Side-chain swaps in a minibinder against a clostridial DUF1934 protein

The target was a DUF1934 domain-containing protein from Clostridia, possibly a single domain of it: MRTVLPCKVKIKSRIENLDSAGLPEGDIERSESFAEGFYHYDSDGDILITYAEESEGSRVESEIVLQDGSVTVKRSGATESEFVFSEGRLHRSLYRVPPYAFDAEIMPKRVRVTLGECGGGIDLFYSMKIGGADKAVRMTIDLKTKTVGESL

The starting design was a 69-residue minibinder with three helices: QKTEAEKLIEALAALLVAIETFGGKFSPYRKKAMKVIKKLKENPDDPDAIEEAYDMLQFLLRRFFGKKQ

Predicted starting complex, target first:
Amino acid sequence: MRTVLPCKVKIKSRIENLDSAGLPEGDIERSESFAEGFYHYDSDGDILITYAEESEGSRVESEIVLQDGSVTVKRSGATESEFVFSEGRLHRSLYRVPPYAFDAEIMPKRVRVTLGECGGGIDLFYSMKIGGADKAVRMTIDLKTKTVGESL
Amino acid sequence: QKTEAEKLIEALAALLVAIETFGGKFSPYRKKAMKVIKKLKENPDDPDAIEEAYDMLQFLLRRFFGKKQ
Repeated sequence: MRTVLPCKVKIKSRIENLDSAGLPEGDIERSESFAEGFYHYDSDGDILITYAEESEGSRVESEIVLQDGSVTVKRSGATESEFVFSEGRLHRSLYRVPPYAFDAEIMPKRVRVTLGECGGGIDLFYSMKIGGADKAVRMTIDLKTKTVGESL
Repeated sequence: QKTEAEKLIEALAALLVAIETFGGKFSPYRKKAMKVIKKLKENPDDPDAIEEAYDMLQFLLRRFFGKKQ
């Protein structure tokens, strides 16, 4: 059985810039964003989350796919990217935001997923090299669905 | 055929979207960059507005996507 539920998406990140030796060099950047989207759940346990974000007239659509112990985050629209988070596996990709494109390398150090039929959480800790910059990132994604009986 | 001002506005807007992915929506540089974009939109042939846009563009690229030696 496949369900599609409206969901609220809360994304928090903590981003720390690193020097060439891998040590902290600058201020920590924190962000928090909210979006609304859809939570797709299959009785086989396959999960797809879709949502969109808007900034300054630009729209970015995002898909999060849970498959085989990996988290894949795809973005399209104003940006184009595909980041695969499989614990301990280096992932190389191209991050496009025309007229720019940046080479990206992702090394996931922790990928924790606590998702079920009605939402849950994703907790990612990874290092990233993007363009000429090295970063350490902690990202959490909270997914809250609205189900029958929840608001009564 | 895009004008110089149109190219700069597009480039700055693109970097702001990218920076929000990695630097957050509350970065103090976002507010500064938006002022530069607005001034250039209102004054596309003003050499001071164009120079400010080039300076902001170079600053954002270095600050968020470049490591210097």

The site lay mostly on target strands, with a hydrophobic patch (Y95, V97, Y100, F102, M128, I130) and a polar region (E29, E53, S55, E56, R75). Binder helices 1 and 3 covered the patch, and helix 2 reached target E56. All structures and binding effects described here were computed from modelled interfaces, not measured. Each round was compared with the parent, the best design up to then.

A14G/L15F/L57F was predicted to impair binding severely. In the parent, binder A14 had rested on target V97 and binder L15 on target Y100, which binder L57 only grazed. The variant could not be placed reliably, so helix loosening by glycine and crowding by the phenylalanines remained conjectures.

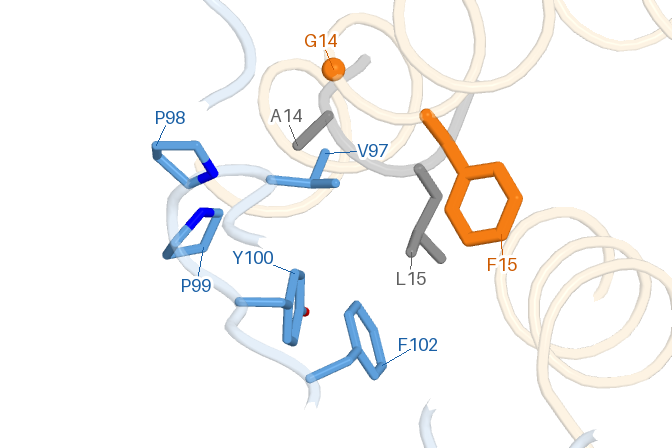
A14G and L15F near target V97, Y100 and F102, with old side chains gray, new ones orange and target residues blue. Here and below, any dashes link polar atoms that lie close in one sampled model; the description keeps to bonds found in a majority of the models.

A11I/E20R/K67Y increased predicted affinity and became the parent. The pose shifted, and binder position 11 moved from target Y100 to P99. On helix 1, R20 traded a hydrogen bond with target S55 for a salt bridge to target E53. In the tail, Y67 left target G132 to lie against target Y100 and F102. Complementary charge and aromatic contact were both plausible contributors.

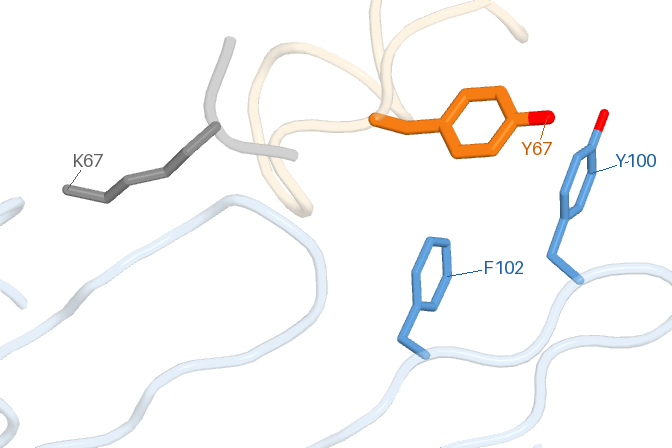
K67Y with target Y100 and F102, the old binder laid onto the new pose.

T21Q/K25N outperformed the parent in silico and was carried forward. Both old residues had only skimmed the target. The longer Q21 lay along target R75 and hydrogen-bonded to target T79 and Y95, while N25, in the loop after helix 1, met target S31. Glutamine's reach and its ability to donate and accept hydrogen bonds probably suited this polar spot.

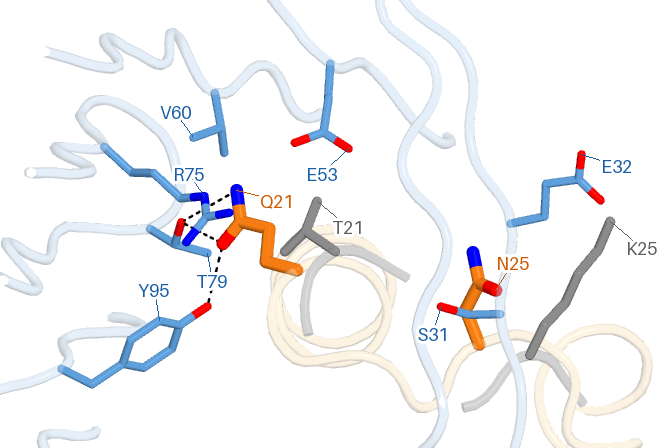
T21Q and K25N with target S31, R75, T79 and Y95.

With A14S/F22M/F65L, predicted affinity fell sharply. S14 added a hydrogen bond to target S58, and M22 touched more of the hydrophobic patch than F22 had. On helix 3, however, L65 kept target F102 but lost Y95, I130 and the backbone bond to G132, and binder F26 left its strand contacts. These losses may have outweighed the gains.

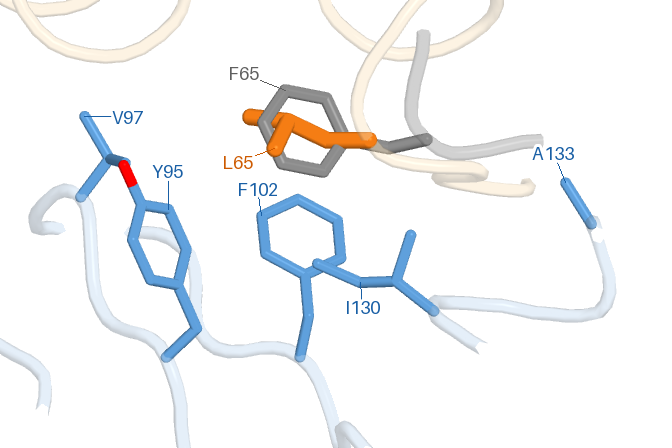
F65L with target Y95, F102 and I130.

L15I/L61I underperformed in silico. Binder position 15 added target Y100 to its V97 contact, and position 61 added target F102 to Y100, but binder R20 and F26 lost contacts elsewhere. Isoleucine branches close to the backbone and may have fitted these helical positions less comfortably.

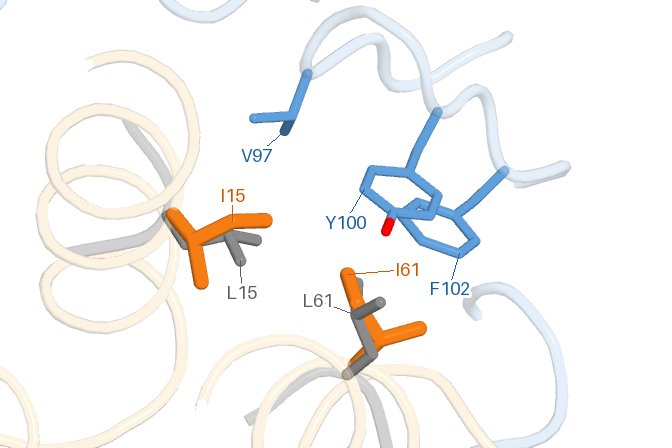
L61I and L15I with target V97, Y100 and F102.

E10D/F65L decreased predicted affinity. Either acid at binder position 10 only brushed target S58. L65 held target F102 and I130 but again lost Y95, and the backbone bond to target G132 passed to binder G66. Leucine seemed to cover this patch less well than a phenyl ring.

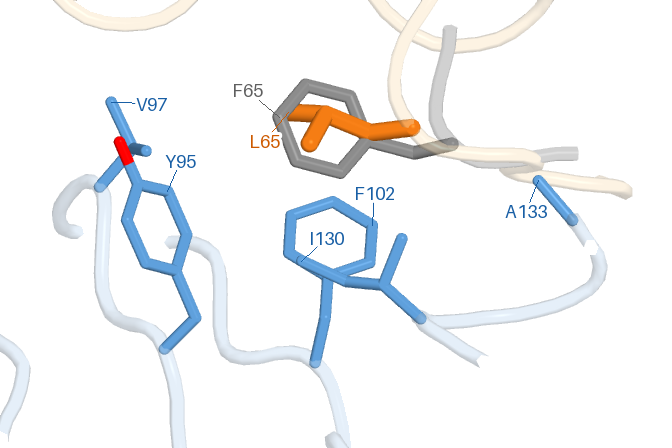
F65L beside target Y95, F102 and I130.

Q21V/F22I/G23K was predicted to weaken binding greatly. V21 still touched target R75 but could not make glutamine's hydrogen bonds to target T79 and Y95. I22 met target Y95 in place of M128, and K23 brought a positive loop charge close to target K135. Lost polar pairing and charge repulsion were both likely costs.

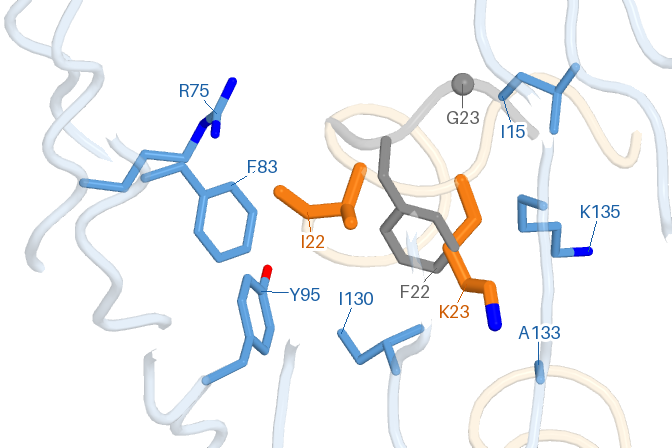
G23K and F22I with target Y95, I130 and K135.

A13G/F22T/A33V/K41R was predicted to improve binding and became the parent. At the end of helix 1, T22 exchanged target M128 for Y95 and I130 and made a hydrogen bond, involving backbone, with target K135. G13 gave up alanine's contact with target E56, but R41 on helix 2 formed a salt bridge there that lysine had not. V33 made no lasting target contact. The new polar links may have helped, though no swap was isolated.

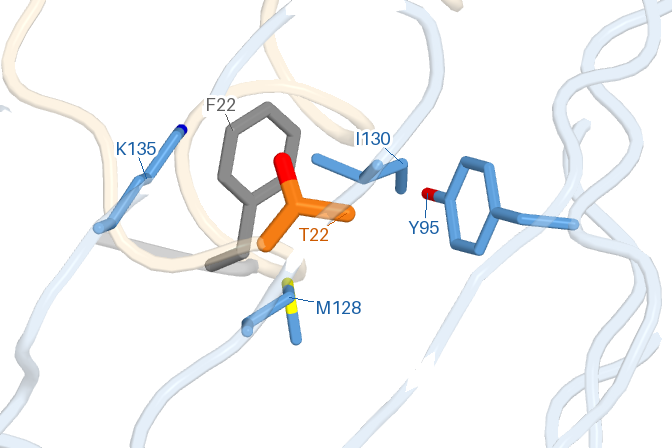
F22T with target Y95, M128, I130 and K135.

A18V/F65Y lowered predicted affinity steeply. Binder A18 had nestled against target Y95 and V97, whereas V18 met target T79, and binder Q21 lost its bonds to target T79 and Y95. Y65 kept phenylalanine's contacts and added target Y95. The pattern suggested that valine was too bulky, although a cost from the tyrosine hydroxyl could not be excluded.

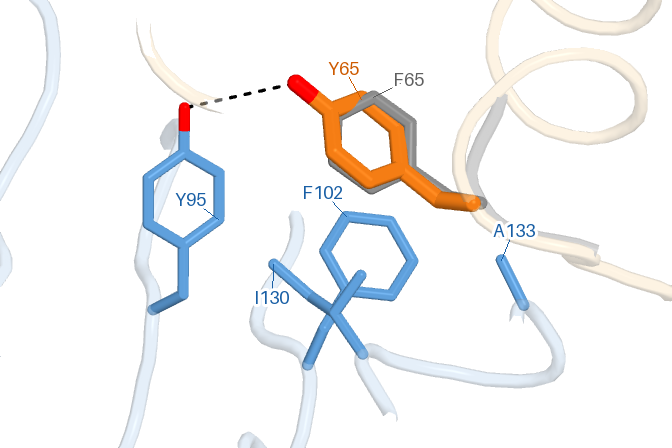
F65Y with target Y95, F102 and I130.

L61I/G66A/Y67V was predicted to impair binding. I61 retained target Y100 and F102, and A66, like glycine, stayed at the fringe of target G132 and A133. V67 touched target G132 instead of the two aromatic rings, so the tail's lost aromatic contact was the most visible explanation.

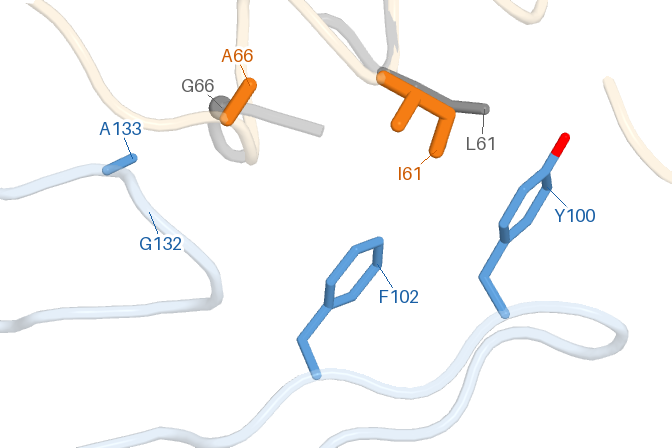
L61I and G66A with target Y100, F102, G132 and A133.

R20H/G24V/R41H fell far below the parent in silico. The salt bridges from binder R20 to target E53 and binder R41 to target E56 both vanished. H20 touched target S33, H41 found no stable partner, and V24 in the loop leaned on target E29. Histidine, shorter and mostly uncharged, was probably a poor substitute opposite these glutamates.

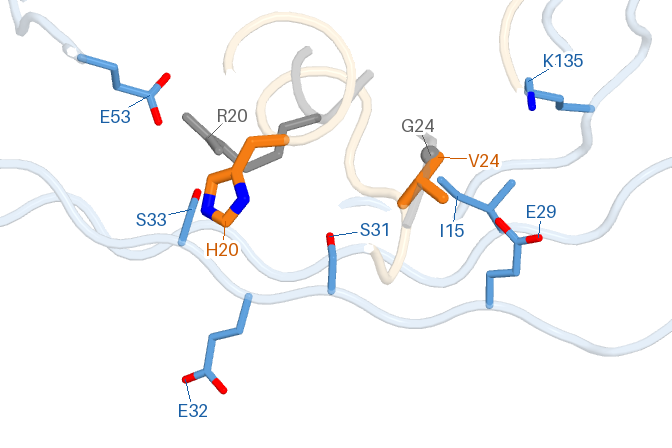
R20H and G24V with target E29, S33 and E53.

Predicted affinity decreased with I9M/Q21H/G66D. H21 hydrogen-bonded to target E53 and Y95, as glutamine had, but exchanged target T79 for R75. M9 had no persistent contact, and D66 settled against target G132. Binder I11 and A18 both lost target V97, hinting that the rigid ring had moved helix 1.

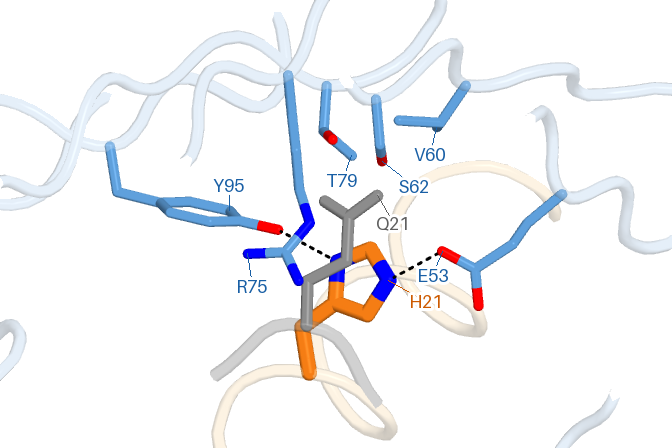
Q21H with target E53, R75, T79 and Y95.

A18V/N25Y/I37R underperformed the parent in silico. V18 again lost alanine's close fit against target Y95 and V97. Y25 gave up asparagine's contacts with target E29 and S31 and its hydrogen bond to the target R30 backbone. R37, despite its complementary charge, only grazed target E56, which isoleucine had contacted. Each larger residue appeared to fit less closely.

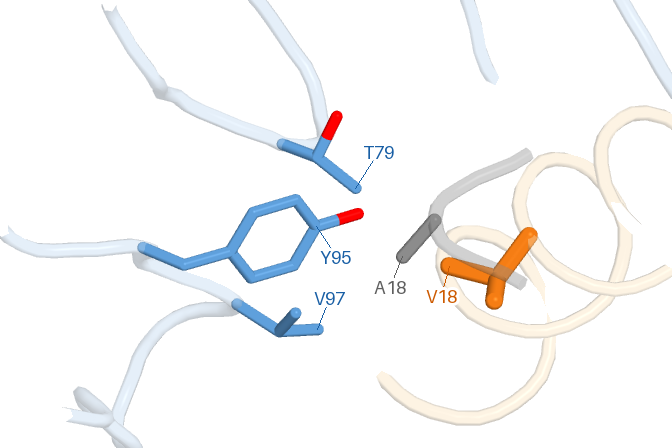
A18V with target T79, Y95 and V97.

Q21L/R63E/F64M/F65W produced a large drop in predicted affinity. L21 kept target R75 but lost the hydrogen bonds to target E53, T79 and Y95. E63 broke the salt bridge to target E29, and M64 remained peripheral. W65 spread onto target Y95 and V97 and added a backbone bond to target A133, which apparently did not offset the polar losses.

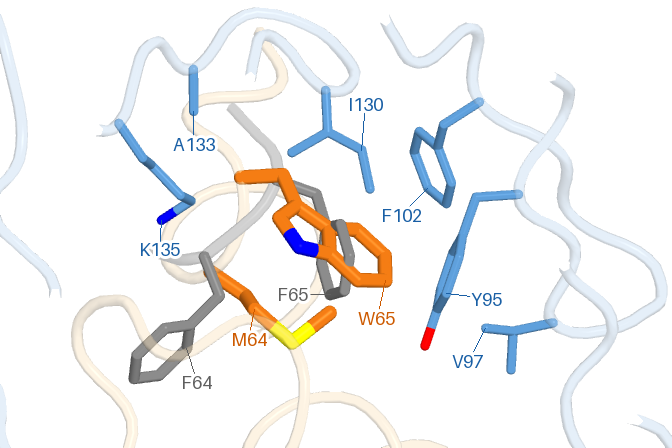
F65W and F64M with target Y95, V97, F102 and K135.

L16I/Y67F left predicted affinity essentially unchanged, and the parent was retained. I16 sat closer to target S55 than leucine had, and F67 preserved the contacts with target Y100 and F102. This suggested that the ring at binder position 67 mattered more than its hydroxyl.

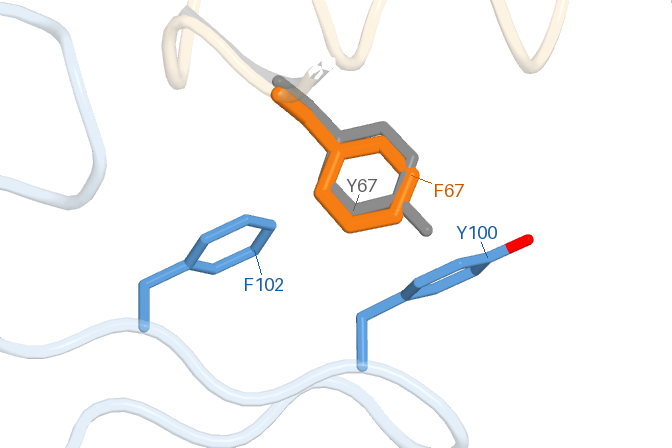
Y67F with target Y100 and F102.

A14M/V17H/Q21W/L61F was predicted to impair binding drastically. No dependable complex emerged, so the new contacts were unknown. In the parent, binder A14 had lain near target S58 and A78, V17 against target S55 and V60, Q21 among its polar partners, and L61 on target Y100 and F102. Enlarging them all may have overfilled the interface.

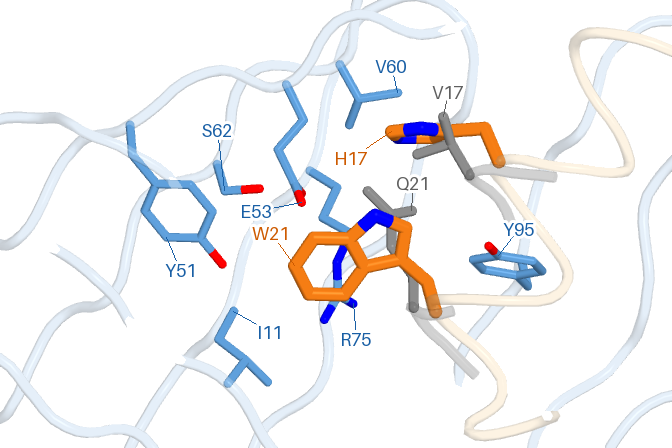
Q21W and V17H near target E53, V60, R75 and Y95.

A18S/L61F/F65P/Y67F underperformed by a wide margin in silico, and the pose shifted. S18 lost target V97, while F61 kept leucine's partners. F67 exchanged target F102 for a backbone bond to target A101. P65 lost the close contacts with target F102 and I130 and the bond to target G132. Proline lacks a backbone NH and disrupts helices, making it a likely contributor.

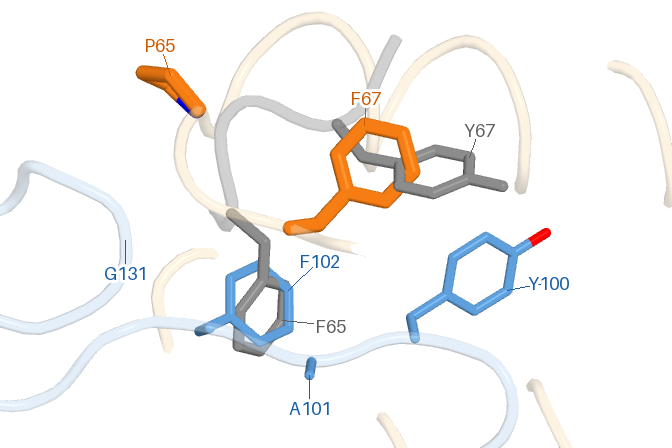
F65P and Y67F with target Y100, A101, F102 and G131, the old binder laid onto the new pose.

V17I/V36I/I37A increased predicted affinity and was kept. I17 retained valine's contacts with target S55 and V60 and extended to target E53 and E54. On helix 2, I36 stayed off the target and A37 still touched target E56. The extra methylene at binder position 17 plausibly filled space along the strand, though its effect was not isolated.

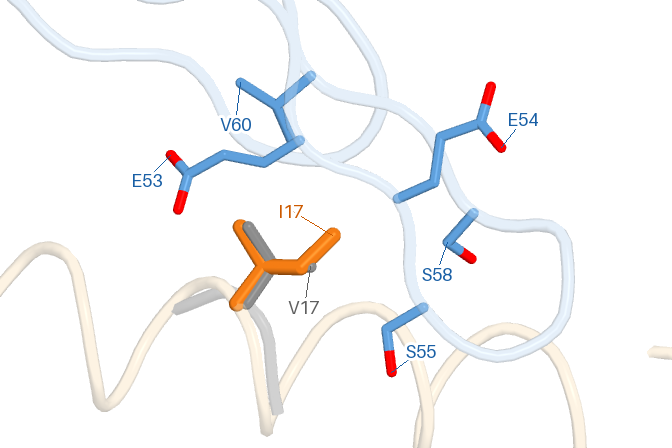
V17I with target E53, E54, S55 and V60.

This variant was the best overall, with a confidently modelled interface and a predicted affinity far above that of the start. It combined A11I/E20R/K67Y, T21Q/K25N, A13G/F22T/A33V/K41R and V17I/V36I/I37A: QKTEAEKLIEILGALLIAIRQTGGNFSPYRKKVMKIAKKLRENPDDPDAIEEAYDMLQFLLRRFFGYKQ

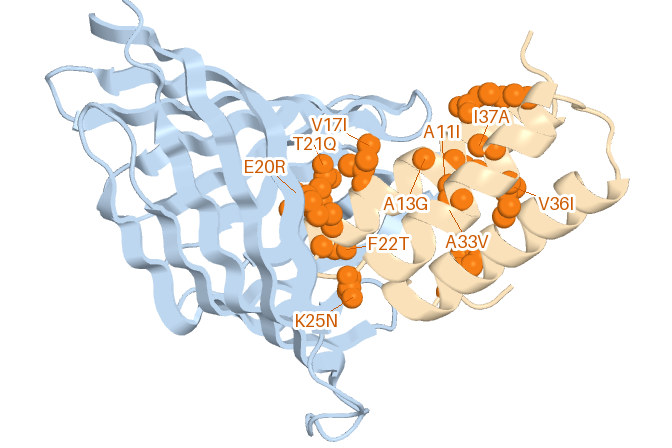
The whole final complex, with the target pale blue, the binder pale orange and side chains that differ from the start as orange spheres.

The predictions favored closely fitted nonpolar residues over the target's hydrophobic patch: alanine at binder position 18 against target Y95 and V97, leucines at 15 and 61 against target V97 and Y100, phenylalanine at 65 against target F102 and I130, and an aromatic ring at 67 against target Y100 and F102. Threonine served at 22, beside target F83, Y95 and I130, and isoleucine at 17, beside target V60. Across the polar region they favored glutamine at 21 for target E53, T79 and Y95, asparagine at 25 for the target R30 backbone, and arginines at 20, 41 and 63 for target E53, E56 and E29, respectively.

They disfavored designs that replaced binder A14, A18, L61 or F65, removed the amide at 21 or the salt bridges, or placed a lysine near target K135. Because swaps always came in groups, these preferences remained inferences, but added bulk was generally not predicted to repay the loss of a well-placed polar contact.